Changing a nanobody against a PAAR domain-containing protein

The target is a PAAR domain-containing protein, or possibly one domain of it: MAGIARVNVDSAGGVITGALAPKVRVNGAPIAVVGATVAPHGQYQHAAPVMVQGSSKVRAGGLPVCRAGDEASCGHVASGSDTVSAA

The starting nanobody, numbered sequentially along its chain, is: EVQLLESGGGEVQPGGSLRLSCAASGFIPDELLQSWYRQAPGKQREWVSTIFTNGNTHYAESVKGRFTISRDNAKNTLYLQMSSLRAEDTAVYYCARLLRKSPREPDKYESVWGQGTLVTVKP

Computed backbone of the complex, before any changes:
């Protein structure tokens, strides 16, 4: 169980910006799912990162839900909610 | 292994149109999404558009209304129809797919990229 990551609230080196399942919300913010864009925060792999890890069990909008500790393509890991978790 | 090959780039006048293609070959496992990115000279690679397996599409604000992402699953080909092209659209365009990394790591995905195709919008 790990806290669910949220768009425009949580970060994986940069703020998670793409709301690919915008109707599903956690703590008032859209839920982050695999494929969500992450704000640029450097060069090379940090220039256009996306979330590449998420739950194998829980989906939102048909996409795997991202949690605290899930990786972006740049190698950074996401933060997540302190109150809402998923497996 | 999946291999991606972009084509359709070239020179075009401002206001013009181009259609980019990205043909996939090899075994394609369940993919989550397909995307276009671009990288202008001296700039970071930026996201352009994404299409999901369910057909939903998303676009960067800078290209909305001008670019259309689509796919032909029978041909394993991703497309980007670009219209109303501007000088700032000049870039190398890359296609990418986000695929399940392995059955043993069901929560992880891997990006597979093409080599890119150059689009030049003349001044």
């Amino acid at each position: 169980m790990a806290g669910i990551a949220r768009v425009n609230v949580d970060s994986a080196g940069g703020v998670i910006t793409g709301a690919l399942a915008p109707k599903v919300r956690v703590n008032g913010a859209p839920i982050a799912v695999v494929g969500a864009t992450v704000a640029p925060h450097g060069q090379y792999q940090h220039a256009a990162p996306v979330m590449v890890q998420g739950s194998s069990k829980v989906r939102a909008g048909g996409l795997p839900v991202c949690r605290a500790g899930d990786e972006a393509s740049c190698g950074h890991v996401a933060s997540g909610s302190d109150t809402v978790s998923a497996a | 292994e999946v291999q991606l090959l972009e084509s359709g780039g070239g020179e075009v006048q401002p206001g013009g149109s181009l259609r980019l293609s990205c043909a996939a070959s090899g075994f394609i496992p369940d993919e989550l999404l397909q995307s276009w990115y671009r990288q202008a000279p001296g700039k970071q690679r930026e996201w352009v558009s994404t299409i999901f397996t369910n057909g939903n599409t998303h676009y960067a604000e800078s290209v909305k209304g001008r670019f259309t992402i689509s796919r032909d699953n029978a041909k394993n080909t991703l497309y980007l129809q670009m219209s109303s092209l501007r000088a700032e659209d000049t870039a190398v365009y890359y296609c990418a797919r986000l695929l399940r990394k392995s059955p043993r790591e069901p929560d992880k995905y891997e990006s597979v990229w093409g080599q890119g195709t150059l689009v030049t919008v003349k001044p």

All structures and binding effects here are computed predictions, and none is an experimental finding.

Q: What does H58F, in the nanobody's CDR2, do to the starting design?

A: It is predicted to stabilize the complex, and this candidate becomes the template for further changes. His58 rests against target Leu20, while Phe58 reaches both Leu20 and Pro22. A nonpolar ring probably suits these two hydrophobic loop residues better than polar histidine does.

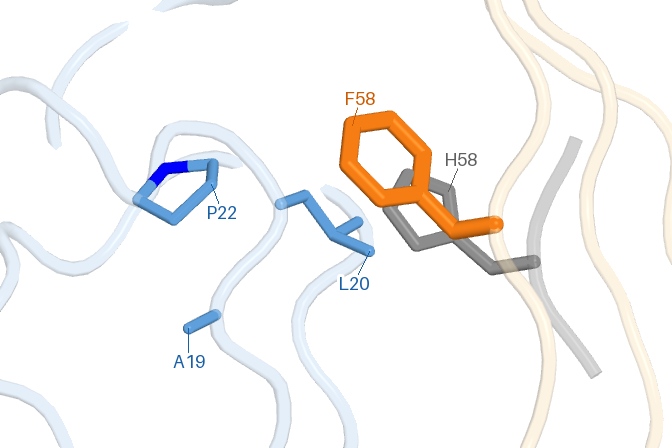
H58F beside target Ala19, Leu20 and Pro22, with the old side chain gray, the new one orange and the target's residues blue. The close-ups each come from a single predicted structure, whose polar contacts are dashed; the description keeps to bonds found in a majority of the models.

Q: How does P106L, in CDR3, fare?

A: The candidate is predicted to bind far worse. Pro106 sits against target Ser56, but with leucine the binder cannot be placed reliably. Proline restricts the backbone, so it may be holding CDR3 in shape.

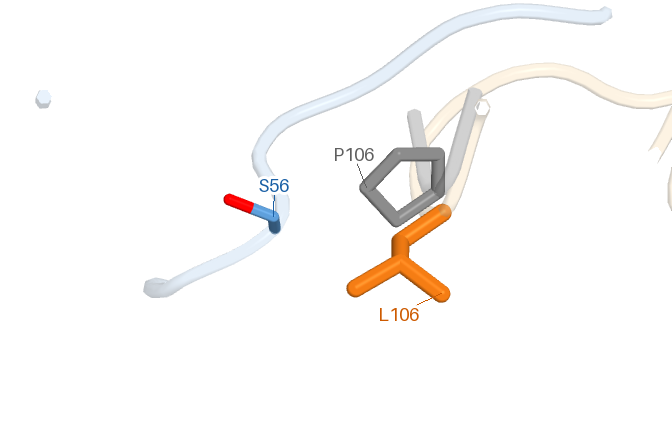
P106L with target Ser56.

Q: What about a larger ring in CDR2, with F58W?

A: Predicted binding is worse, so Phe58 stays. Tryptophan keeps the contact with target Pro22 but loses Leu20, which suggests that the double ring fits this patch less well.

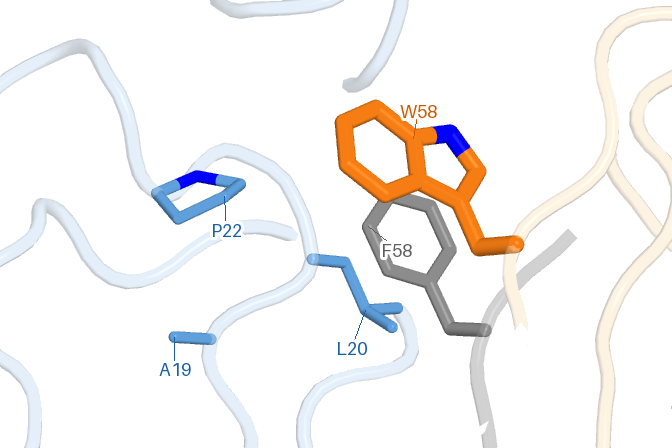
F58W near target Ala19, Leu20 and Pro22.

Q: What happens when Y109F removes a hydroxyl from CDR3?

A: The change is predicted to destabilize the complex. Both rings lie against target Val34, Val52 and Pro64, and both residues form a backbone-to-backbone hydrogen bond with Val52. The contacts do not explain the loss.

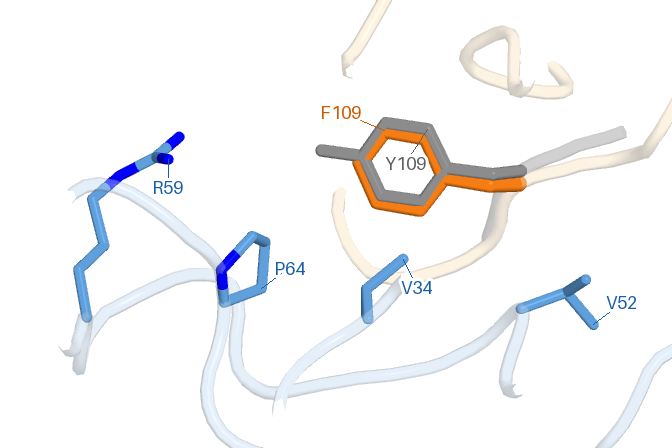
Y109F among target Val34, Val52, Arg59 and Pro64.

Q: What is the effect of L98S, near the start of CDR3?

A: It is predicted to destabilize the complex severely. In the template, Leu98 only grazes target Val34, Gly35, Val50, Met51 and Val52, yet serine leaves the binding arrangement uncertain. A small polar group may leave a gap beside this hydrophobic surface or give the loop less support.

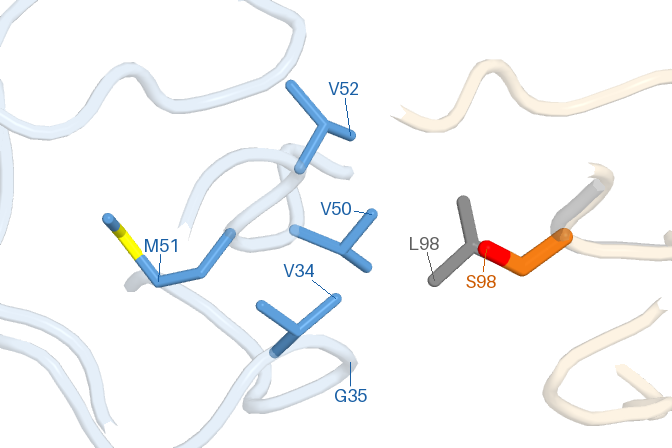
L98S laid onto the template's pose, with target Val34, Gly35, Val50, Met51 and Val52.

Q: And L98M, which keeps the position hydrophobic?

A: This candidate is predicted to bind worse, though the loss is smaller than with serine. Its placement is also uncertain, so new contacts cannot be assigned. Hydrophobicity may help, with branched leucine fitting better than flexible methionine.

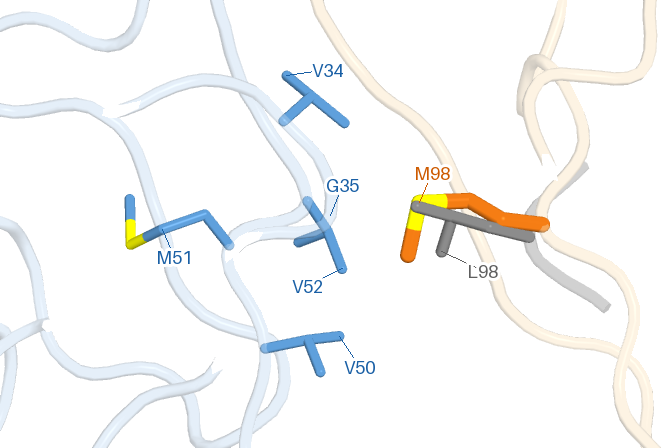
L98M near target Val34, Gly35, Val50, Met51 and Val52.

Q: What comes of trading a CDR3 ring for a short branched side chain, with Y109V?

A: Much worse binding is predicted. Tyr109 spans target Val34, Val52 and Pro64, whereas the valine candidate yields no dependable structure of the complex. Valine is probably too small to cover that patch.

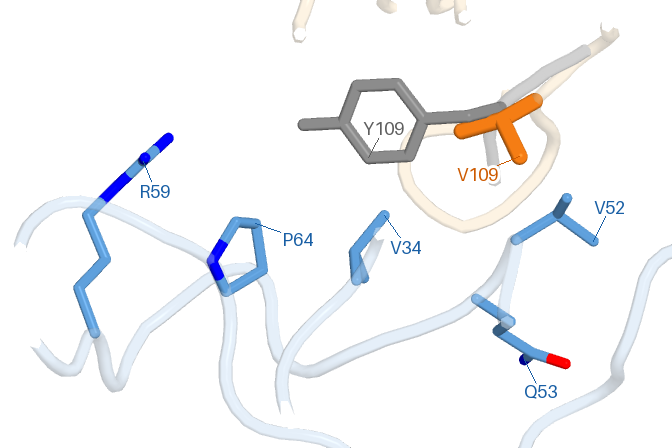
Y109V laid onto the template's pose, with target Val34, Val52 and Pro64.

Q: How does Y109W compare?

A: It is predicted to bind better and becomes the template. Trp109 keeps tyrosine's contacts with target Val34, Val52 and Pro64, along with the backbone hydrogen bond to Val52. The broader ring may cover the same patch more fully. The gain comes even though binder Asp107 now lies near the similarly charged target Asp70.

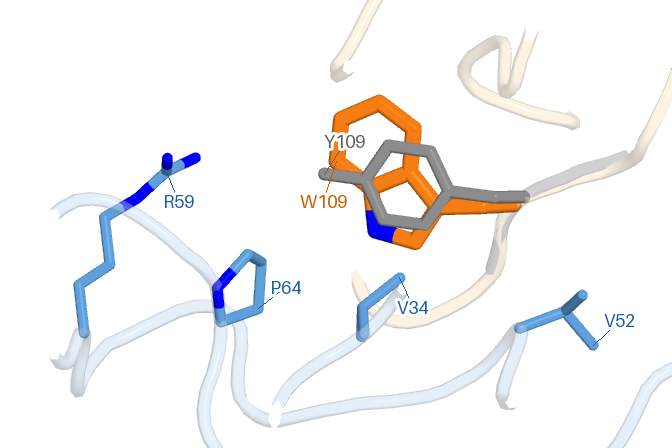
Y109W among target Val34, Val52, Arg59 and Pro64.

Q: What does S111F do, farther along CDR3?

A: Predicted binding is essentially unchanged, and the template keeps serine. Ser111 just brushes target Val50, while phenylalanine settles against it. The added hydrophobic contact apparently brings little net benefit.

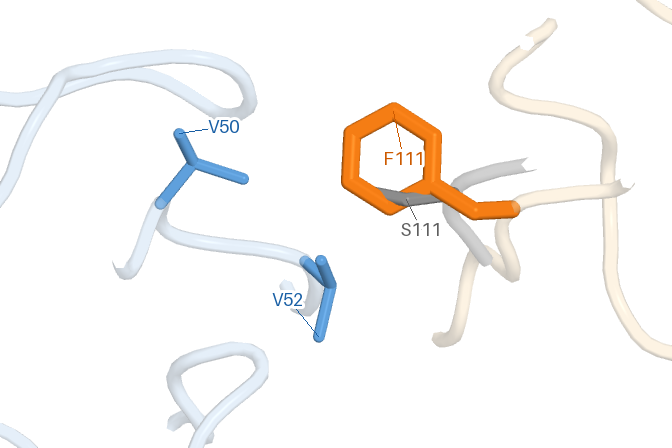
S111F beside target Val50 and Val52.

Q: What if P106N puts a polar side chain into CDR3?

A: The complex is predicted to be strongly destabilized. Proline meets target Ser56, but asparagine gives no trustworthy arrangement. Like leucine, it lacks the ring that may set the loop's shape.

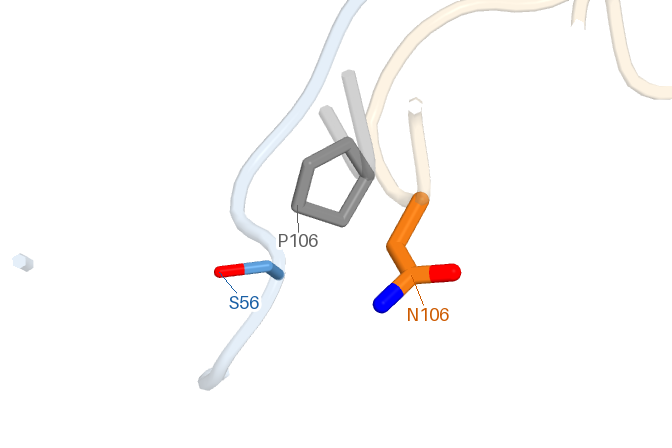
P106N with target Ser56.

Q: How does the aliphatic change W109I turn out?

A: The candidate is predicted to bind far worse. The ring that covers target Val34, Val52 and Pro64 is gone, and the binder's position becomes unclear. Together with valine, this suggests that the site needs a broad, flat side chain as well as hydrophobicity.

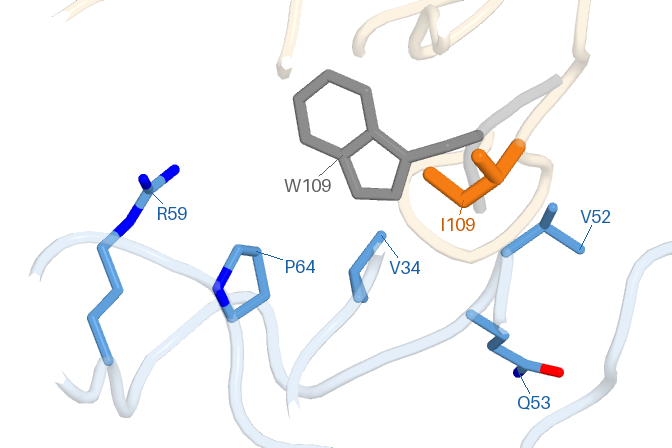
W109I laid onto the template's pose, with target Val34, Val52 and Pro64.

Q: What follows from adding a negative charge to CDR3 with S111D?

A: It is predicted to destabilize the complex. A light touch on target Val50 gives way to one on Ser73, and binder Gln44, in the framework, loses its hydrogen bond to the backbone of target Gly42. That loss, or the cost of a charge near a hydrophobic surface, could be responsible.

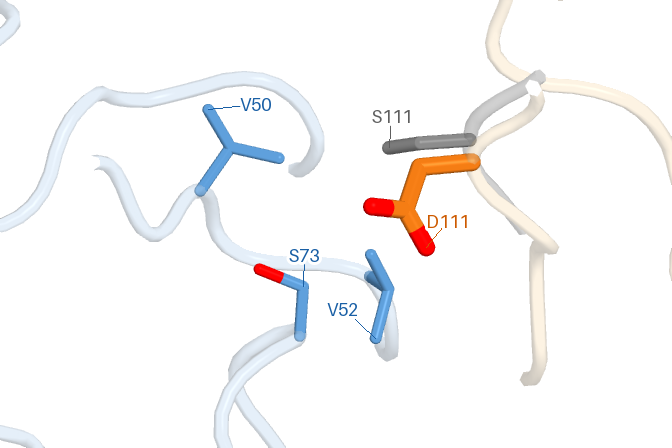
S111D near target Val50, Val52 and Ser73.

Q: And removing a negative charge from CDR3, with D107S?

A: Worse binding is predicted. In the template, Asp107 forms a salt bridge with target Arg67, hydrogen bonds to the side chain and backbone of Ser56, and nestles against Gly54. Serine retains only the backbone-to-backbone hydrogen bond with Gly54. The lost interactions seem to outweigh any relief from repulsion by target Asp70.

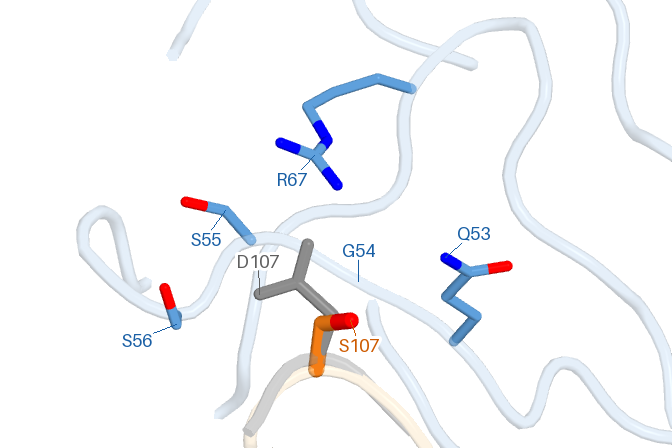
D107S with target Gly54, Ser56 and Arg67.

Q: What does an aromatic ring do in place of the CDR3 proline, with P106H?

A: A large destabilization is predicted. The modelled complex is too uncertain to show what replaces proline's contact with target Ser56. Histidine's ring does not tie back to the backbone, so it presumably cannot impose the same bend.

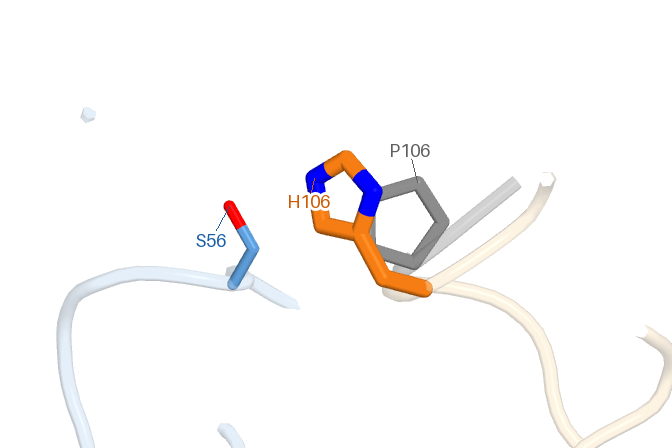
P106H with target Ser56.

Q: How about histidine one position along, with D107H?

A: This candidate is predicted to bind much worse, and it cannot be positioned with confidence. Histidine lacks aspartate's charge for pairing with target Arg67, and its bulk may crowd Gly54 and Ser56, which could explain why it costs more than serine.

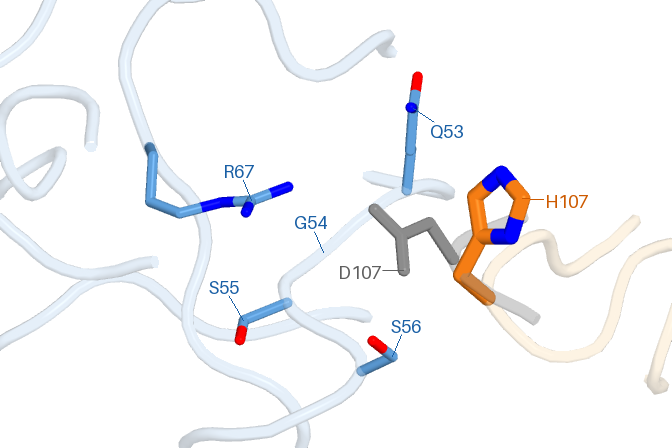
D107H with target Gly54, Ser56 and Arg67.

Q: What is the result of F52W, in CDR2?

A: The change is predicted to be roughly neutral and is not kept. Phe52 leans on target Leu63, and tryptophan extends that contact to Gly61 and Gly62. Reaching more of this loop seems to offer no net advantage.

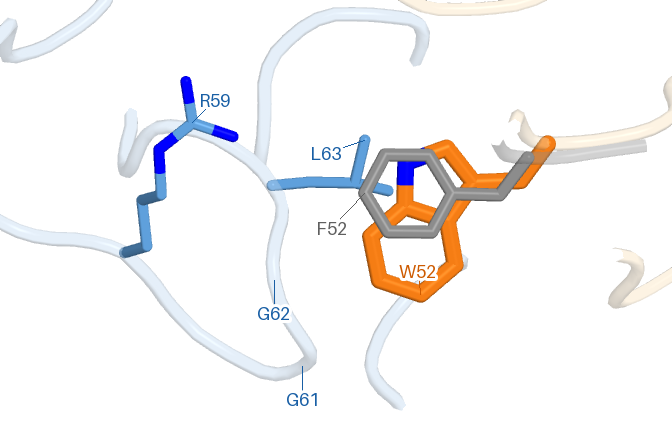
F52W beside target Gly61, Gly62 and Leu63.

Q: What happens with P106T, which puts a small branched residue in CDR3?

A: It is predicted to destabilize the complex sharply. Where proline rests on target Ser56, threonine leaves no reliable placement. Four chemically different replacements give the same result, pointing to a role for proline's backbone geometry.

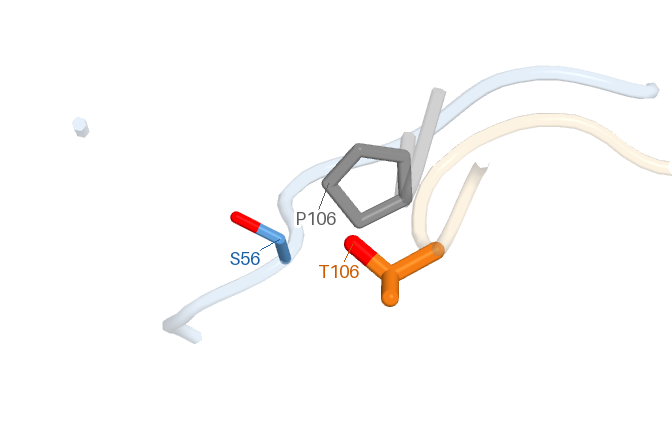
P106T with target Ser56.

Q: What does a smaller hydrophobic side chain do in CDR2, with F52L?

A: The candidate is predicted to bind far better and becomes the template. Leu52 contacts target Leu63 just as phenylalanine does, while binder Asp107 loses its close fit against target Gly54 and its hydrogen bond to the Ser56 backbone. These contacts do not account for the gain. Leucine may simply fit beside Leu63 more easily than either aromatic residue.

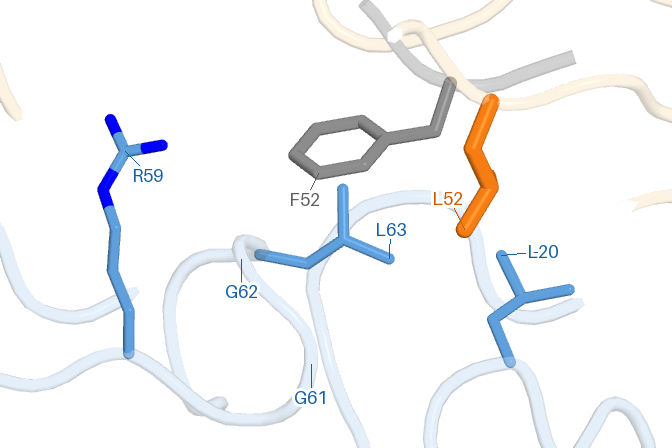
F52L near target Leu20, Arg59, Gly61, Gly62 and Leu63.

The best design carries H58F, Y109W and F52L, and is predicted to bind far better than the start, with a confidently modelled interface. Its sequence is: EVQLLESGGGEVQPGGSLRLSCAASGFIPDELLQSWYRQAPGKQREWVSTILTNGNTFYAESVKGRFTISRDNAKNTLYLQMSSLRAEDTAVYYCARLLRKSPREPDKWESVWGQGTLVTVKP

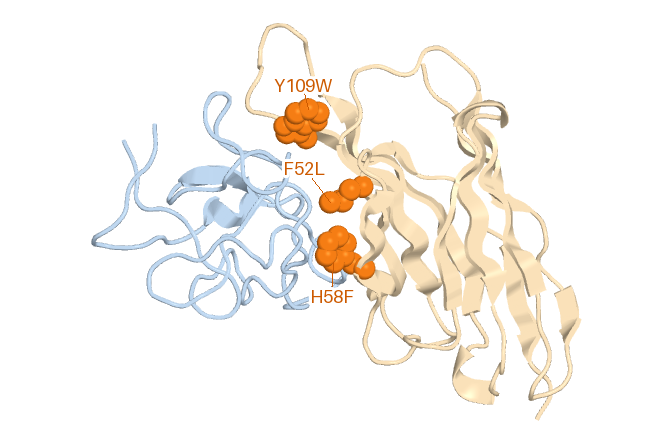
The final complex, with the target pale blue, the binder pale orange and the side chains changed by F52L, H58F and Y109W as orange spheres.

For this target, the predictions favor well-fitted hydrophobic side chains against its loops. Binder position 109 calls for a large aromatic residue over target Val34, Val52 and Pro64, with tryptophan ahead of tyrosine and tyrosine ahead of phenylalanine. In CDR2, they favor leucine at 52 against target Leu63, and phenylalanine at 58 against target Leu20.

They also favor keeping binder Leu98 beside target Val34, Pro106 beside Ser56, and Asp107. In the final design, Asp107 hydrogen bonds to target Gln53 and the Gly54 backbone without the earlier salt bridge, so its value may go beyond charge. Binder Leu32, Tyr37, Gln44, Arg45, Trp47 and Lys108 also contact the target, but no candidate tests them.

The predictions argue against replacing Pro106, putting valine or isoleucine at 109, serine or methionine at 98, serine or histidine at 107, or aspartate at 111. Extra bulk alone is no advantage either: larger rings at 52 and 111 add contact without improving predicted binding.